# A nanobody against a Pontibacter helix-turn-helix protein

The surface covered by this nanobody comprised a short helix of a Pontibacter helix-turn-helix protein and the loops beside it, a mixture of polar, basic and hydrophobic side chains. All structures were computed, and every effect on binding was judged from a modelled interface rather than measured.

Target: MIFVIVSSCSVVKQREELLKALGIKIKEARIAKGLSHVQLASEADIAVSQVWRIETGKVNVTVVTLYAIADALDVSIYELLDSSRRGI

Starting nanobody: QVQLQESGGGSVQAGGSLRLSCVASGSTFGILAMDWYRQAPGKQRELVAGILRDGSTYYGDFVKGRFTISRDNAKNTVYLQMDSLKPEDTAVYYCAASRERSTDRDADYWGHGTQVTVSS

Predicted complex (target, then binder):
């Protein structure tokens, strides 16, 4: 029996790439502002473990959490989500 | 409700190893993120390590490759292997569980802690 999982694999890979890119952007912005994981967590009013999880790119962050992080980092959420700056 | 029980703490000489376990009961353990925290006397609680449902891990900066977190979903257990222990690692170690996208400042569930003491 041969499985053809073309469309499902493509969608899963796109979601993984988006979350990874987002995690990288958040980490970069945090470092640029000179914040530790604990400091960002405090400013965004979320658990420190959540900052670590989001930066791994393995967690599908909620819109509300993303806005809280962007506000804490003093950046636009569009800057965090702009995959065109990553060569796409 | 989820109840968490840590074990495996104790006293060890510097350079030694310990393995902490945290057993979860009354839960769907496999869908939870699991974290280890520690708190030394006079210090704030700090994240040691965490593991997501898919096995992805993260570690606090002070760990520097000395600790390894793992999970066994069949046993509803998370482990913290601690190698190359230093006196600075002396603390009460707490297991915590939460939903992976929880925004709460605190975990959903906490264990009661297990003491780790590292002698020089």
């Amino acid at each position: 029996m041969i499985f053809v999982i073309v469309s499902s694999c493509s969608v899963v890979k796109q979601r993984e790439e988006l979350l990874k890119a987002l995690g990288i952007k958040i980490k970069e912005a945090r470092i640029a502002k000179g914040l530790s994981h604990v400091q960002l967590a405090s400013e965004a009013d979320i658990a420190v473990s959540q900052v670590w999880r989001i930066e791994t790119g393995k967690v599908n962050v909620t819109v509300v959490t993303l806005y809280a992080i962007a506000d804490a980092l003093d950046v636009s959420i569009y800057e965090l989500l702009d995959s065109s700056r990553r060569g796409i | 409700q989820v109840q968490l029980q840590e074990s495996g703490g104790g006293s060890v000489q510097a350079g030694g190893s310990l393995r902490l376990s945290c057993v979860a009961s009354g839960s769907t353990f496999g869908i939870l993120a699991m974290d280890w925290y520690r708190q030394a006397p006079g210090k704030q609680r700090e994240l040691v390590a965490g593991i997501l449902r898919d096995g992805s891990t993260y570690y606090g900066d002070f760990v520097k490759g000395r600790f390894t977190i793992s999970r066994d979903n069949a046993k509803n257990t998370v482990y913290l292997q601690m190698d190359s222990l230093k006196p600075e690692d002396t603390a009460v170690y707490y297991c915590a569980a939460s939903r992976e996208r929880s925004t709460d400042r605190d975990a959903d569930y906490w264990g009661h802690g297990t003491q780790v003491t590292v002698s020089s």

Numbering is sequential along each chain and follows no antibody scheme. Every replacement was made in the nanobody, and each candidate was built from and compared with the reference, the best design so far.

## T103V + R105F

In CDR3, T103 lay against target I46 and T65, while R105 touched target I46 and formed a salt bridge with D45. The candidate was predicted to bind more weakly. V103 only grazed target T62, and F105 kept the I46 contact but could not pair with an acid. Lost polar interactions may have contributed.

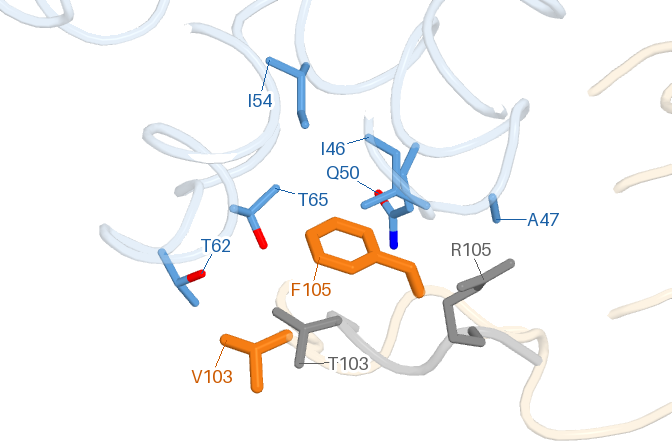
T103V + R105F near target I46, T62 and T65, with old side chains gray, new ones orange and target residues blue. Here and below, any dashes link polar atoms that lie close in one sampled model; a bond that most other predictions lack is treated as absent in the text.

## Y58Q + D104S

Y58 in CDR2 rested on target W52, R53 and T56 and hydrogen-bonded to R53. D104 in CDR3 made a backbone hydrogen bond with target A47. Predicted affinity was far lower, and no reliable pose emerged. Glutamine is polar but lacks tyrosine's broad ring, a possible cause that this pair could not isolate.

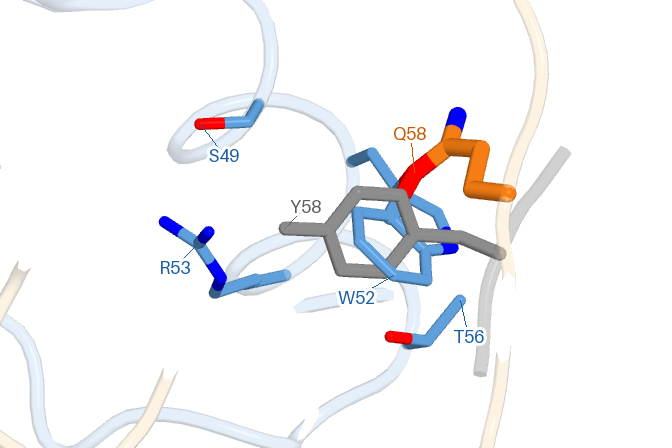
Y58Q beside target W52, R53 and T56.

## Y58K

The same tyrosine, seated on target W52, R53 and T56, was replaced alone. Binding was predicted to be much weaker, with no dependable pose. Lysine probably sacrificed ring packing while bringing positive charge near target R53.

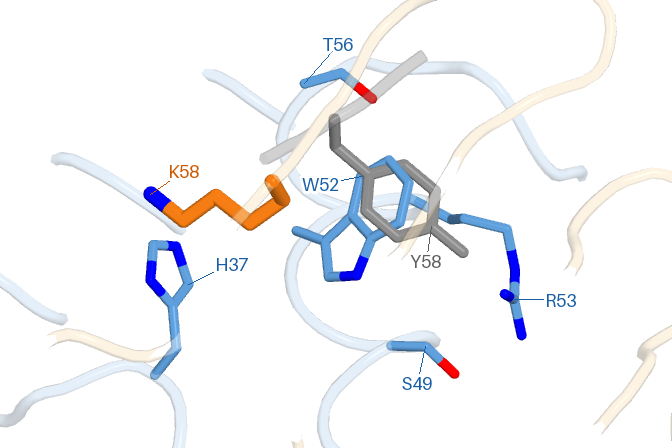
Y58K beside target W52, R53 and T56.

## S56R + Y58F

S56 in CDR2 touched target K58, next to the patch covered by the nanobody's Y58. Predicted affinity fell sharply, and the complex could not be modelled with confidence. Arginine may have repelled target K58, while phenylalanine lacked the hydroxyl for hydrogen bonding.

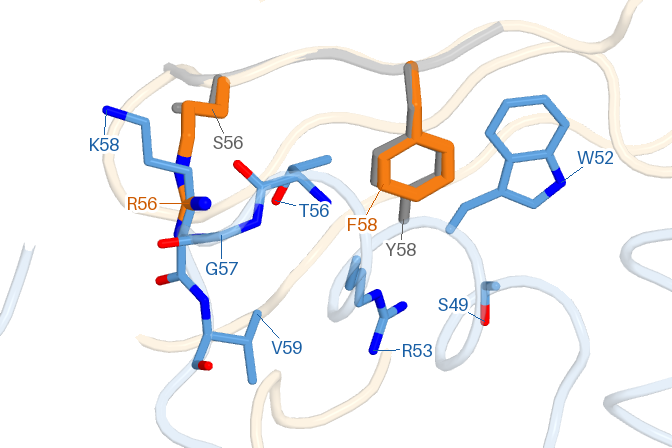
S56R + Y58F laid onto the reference pose near target W52, R53 and K58.

## D104S + R105F

D104 bonded to the backbone of target A47, and R105 paired with target D45. This candidate was predicted to bind more weakly. S104 only brushed target I46 and A47, while F105 lay on I46, suggesting a looser grip by CDR3.

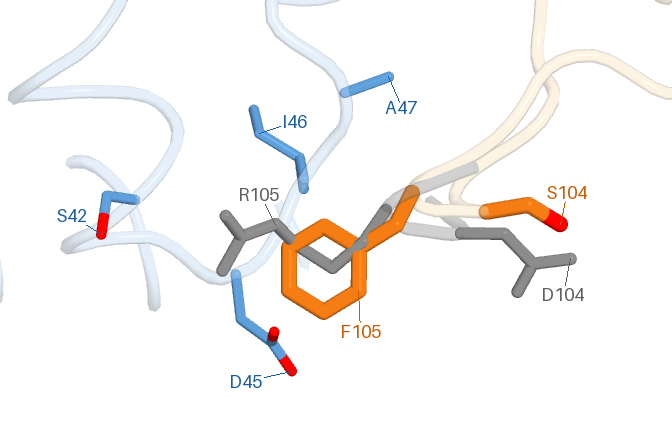
D104S + R105F near target D45, I46 and A47.

## S56T

The serine that touched target K58 gained a methyl group. The candidate was predicted to bind more tightly and became the reference. The new threonine contacted both target K58 and target T56. This extra packing apparently outweighed the loss of a backbone hydrogen bond from E100 to target Q50.

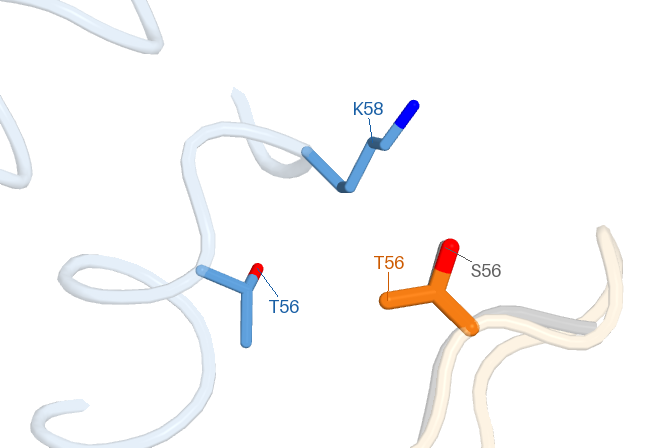
S56T beside target T56 and K58.

## S98I + R105D

In CDR3, S98 hydrogen-bonded to target R53, and R105 still paired with target D45. Predicted affinity was higher, and both replacements were carried forward. I98 packed against target R53, whose long side chain offers nonpolar surface, while D105 merely skimmed target A47. The nanobody's D35 and Y37 gained hydrogen bonds to target S49. The benefit may have come from a resettled interface, and neither replacement could be credited alone.

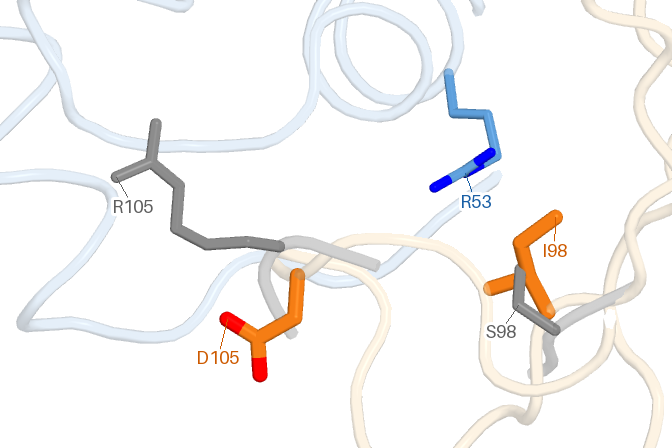
S98I + R105D near target R53, with the previous nanobody laid onto the new pose.

## Y59H + T103P

Y59 in CDR2 lightly touched target W52. T103 now hydrogen-bonded to target Q50 and, through its backbone, to R53. Tighter binding was predicted, making this the reference. H59 remained peripheral, whereas P103 lay against target Q50 and kept the backbone bond. The nanobody's L32 also reached target V59, and its Y58 regained target T56. Proline may have steadied the loop, although histidine could also have contributed.

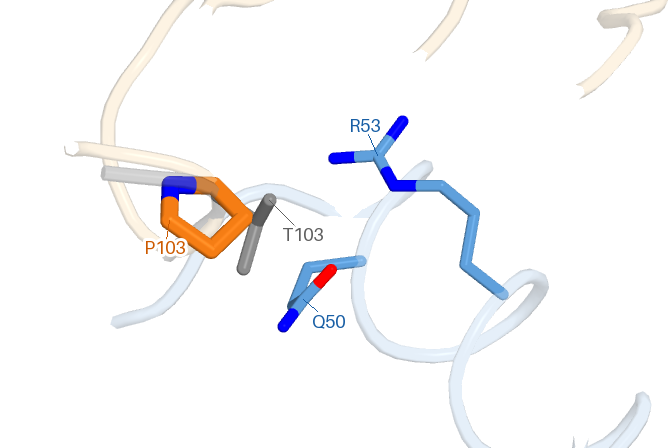
T103P beside target Q50 and R53.

## L52P + Y58L

L52 in CDR2 covered target R53, K58 and V59, and Y58 covered target W52, R53 and T56. The candidate was predicted to bind far more weakly and had no trustworthy pose. Proline may have distorted CDR2, while leucine supplied neither ring nor hydroxyl.

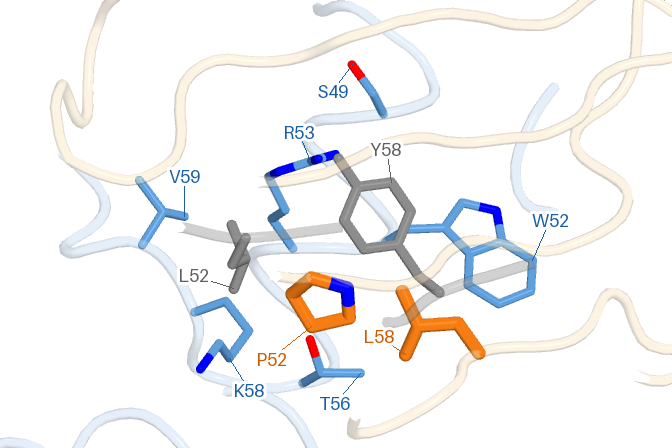
L52P + Y58L near target W52, R53, K58 and V59.

## Y58F + I98S

Both Y58 and I98 contacted target R53, the tyrosine also through a hydrogen bond. Predicted affinity was much lower. F58 touched target H37 and W52 but left R53. S98 recovered its hydrogen bond to that arginine, which apparently could not offset the lost packing and tyrosine bond.

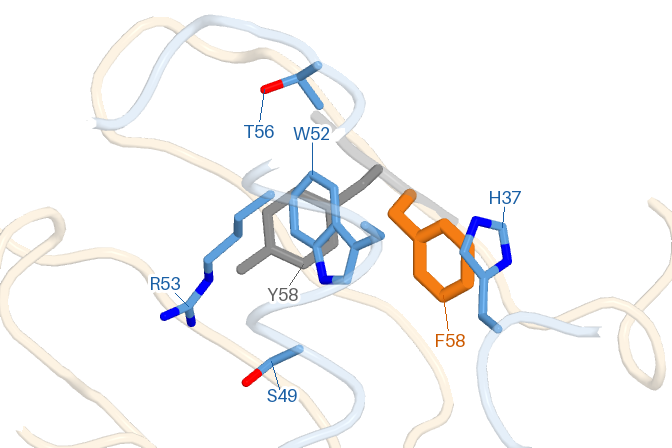
Y58F near target H37, W52 and R53.

## T56G + I98V

The nanobody's T56 lay against target T56 and K58, and I98 against target R53. A large drop in affinity was predicted, with no convincing pose. Both replacements removed side-chain bulk, plausibly leaving gaps.

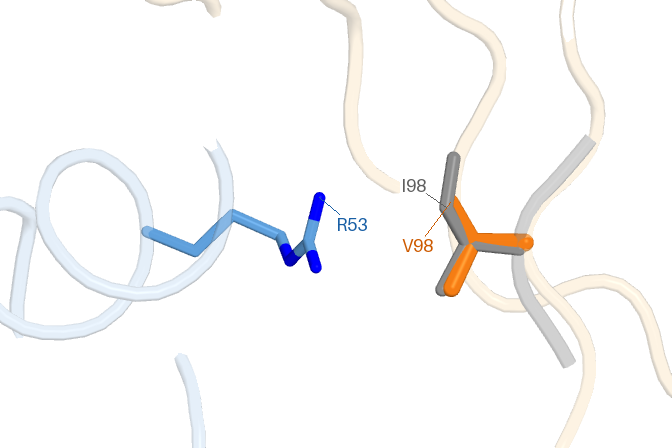
I98V laid onto the reference pose beside target R53.

## D35S + Y58T

D35 hydrogen-bonded to target S49 and formed a salt bridge with R53, which Y58 also held. Predicted affinity was about unchanged, and the reference was retained. The pose shifted: S35 and T58 both met target W52, while the nanobody's L32 and A33 reached target R53. This new packing may have compensated, so tyrosine's importance seemed to depend on the pose.

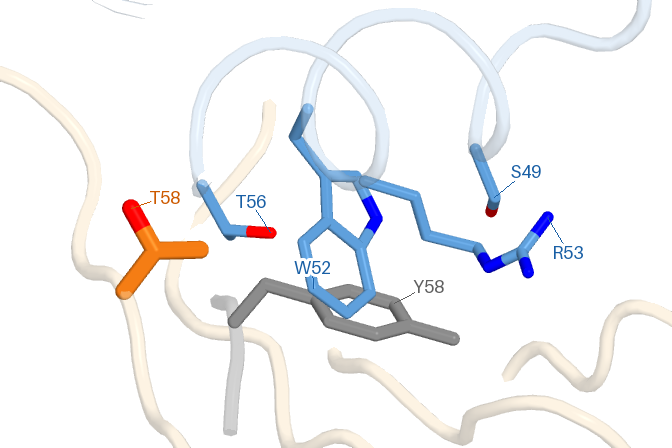
Y58T near target W52 and R53.

## D104Y

By now D104 nestled against target I46 and T65 and hydrogen-bonded to Q50, T65 and the A47 backbone. The candidate was predicted to bind more weakly. Y104 touched target V64 instead, and neighboring P103 lost its contacts. The ring was probably too bulky for this polar niche.

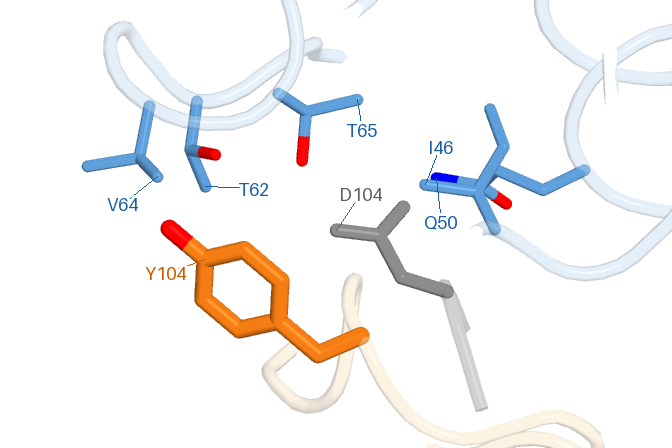
D104Y near target I46, Q50, V64 and T65.

## L32V + L52V

L32 in CDR1 and L52 in CDR2 both touched target V59. Predicted binding was far weaker. V32 made no consistent contact, and V52 reached only target R53 and K58. The shorter side chains apparently left target V59 uncovered.

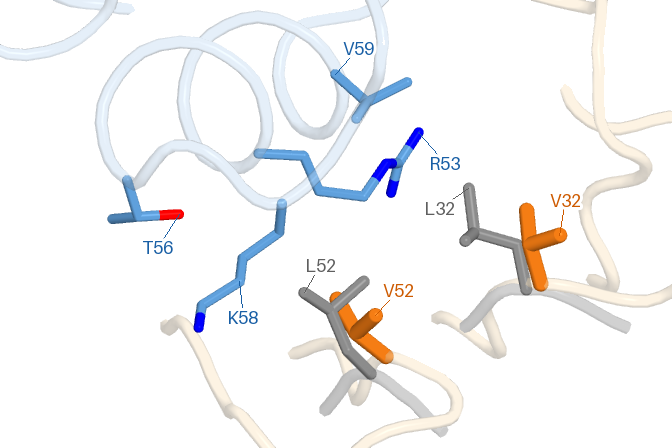
L32V + L52V near target R53, K58 and V59.

## T56H + I98L

The nanobody's T56 sat against target T56 and K58, and I98 against target R53. Predicted affinity dropped steeply, and no reliable pose was found. Both new residues lack the β-branch of the old ones, so shape may have mattered, but there were no contacts to confirm this.

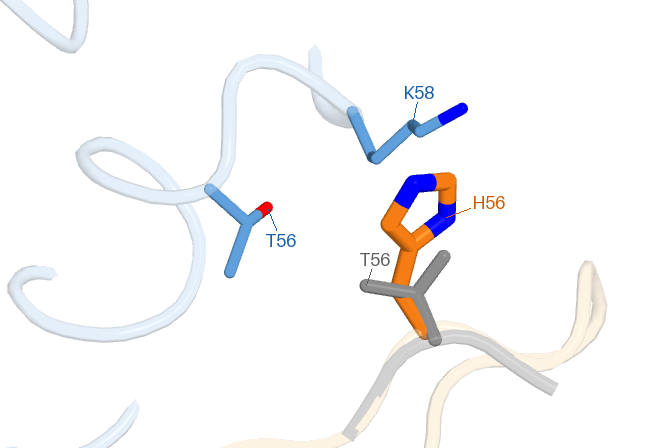
T56H laid onto the reference pose beside target T56 and K58.

## T57Q + D104N

T57 in CDR2 grazed target T56, while D104 bonded to target A47, Q50 and T65. Weaker binding was predicted. Q57 had no lasting contact, and N104 only brushed target I46 and T65. Asparagine matches aspartate in size, so the lost bonds suggested a need for the carboxylate, though Q57 may have shared the cost.

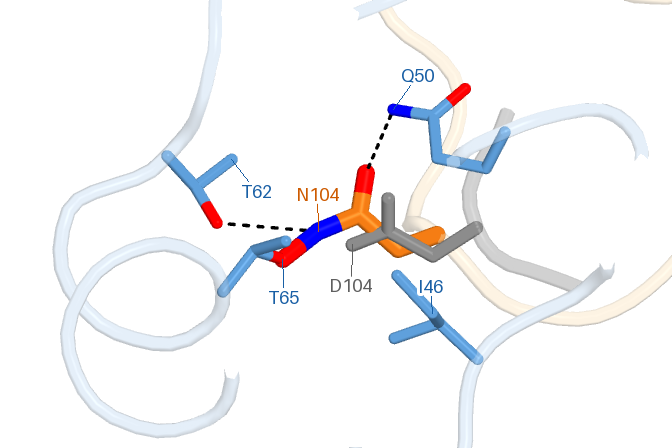
D104N near target I46, Q50 and T65.

## D35L

D35 bonded to target S49 and paired with R53. With leucine there, predicted affinity was far lower and the pose uncertain. Leucine probably crowded these polar groups without bonding to them, whereas the small, polar serine had been tolerated alongside Y58T.

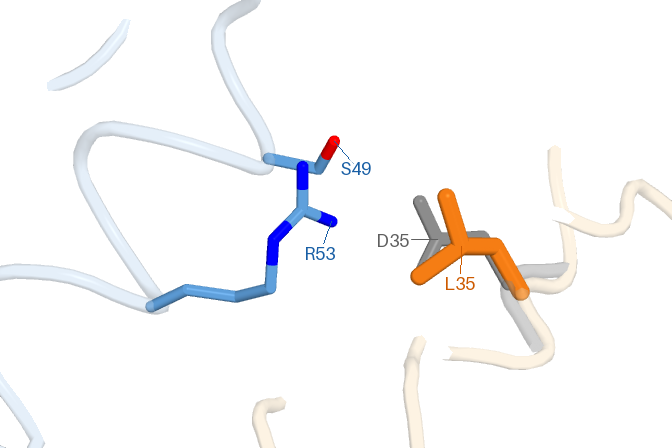
D35L laid onto the reference pose beside target S49 and R53.

## L52F + I98R

L52 covered target R53, K58 and V59, and I98 rested on target R53. The candidate was predicted to bind much more weakly. In a shifted pose, F52 traded target V59 for target T56, R98 approached the like-charged target R53, and D35 lost its salt bridge. Repulsion and extra bulk were both plausible causes.

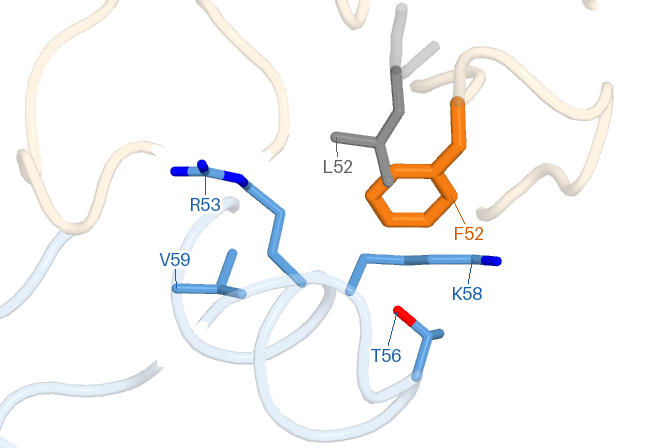
L52F near target R53, T56, K58 and V59.

## S56T + Y59H + S98I + T103P + R105D

The best design carried these replacements. It had a confidently modelled interface and was predicted to bind far more tightly than the starting nanobody.

Final nanobody: QVQLQESGGGSVQAGGSLRLSCVASGSTFGILAMDWYRQAPGKQRELVAGILRDGTTYHGDFVKGRFTISRDNAKNTVYLQMDSLKPEDTAVYYCAAIRERSPDDDADYWGHGTQVTVSS

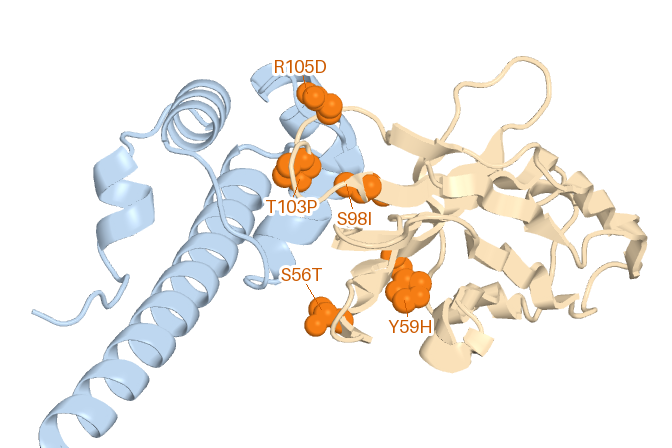
The final complex, with the target pale blue, the nanobody pale orange and the replaced side chains as orange spheres.

## What the target wants from a binder

The predictions favored surrounding target R53 with an acid at nanobody position 35, a tyrosine at 58 that also covered target W52, and nonpolar packing from L52 and I98. They favored leucines at 32 and 52 to reach target V59, and threonine at 56 against target T56 and K58. In CDR3, the preferred combination was proline at 103 against target Q50 and aspartate at 104 bonding to target A47, Q50 and T65. Nanobody positions 59 and 105 ended with little direct contact.

The predictions disfavored positive charge near target R53 and K58, shortened packing residues, leucine at 35 and a bulky ring at 104, although much of this evidence came from paired replacements. Giving up the nanobody's Y58 was tolerated only together with D35S, in a shifted pose with no predicted gain.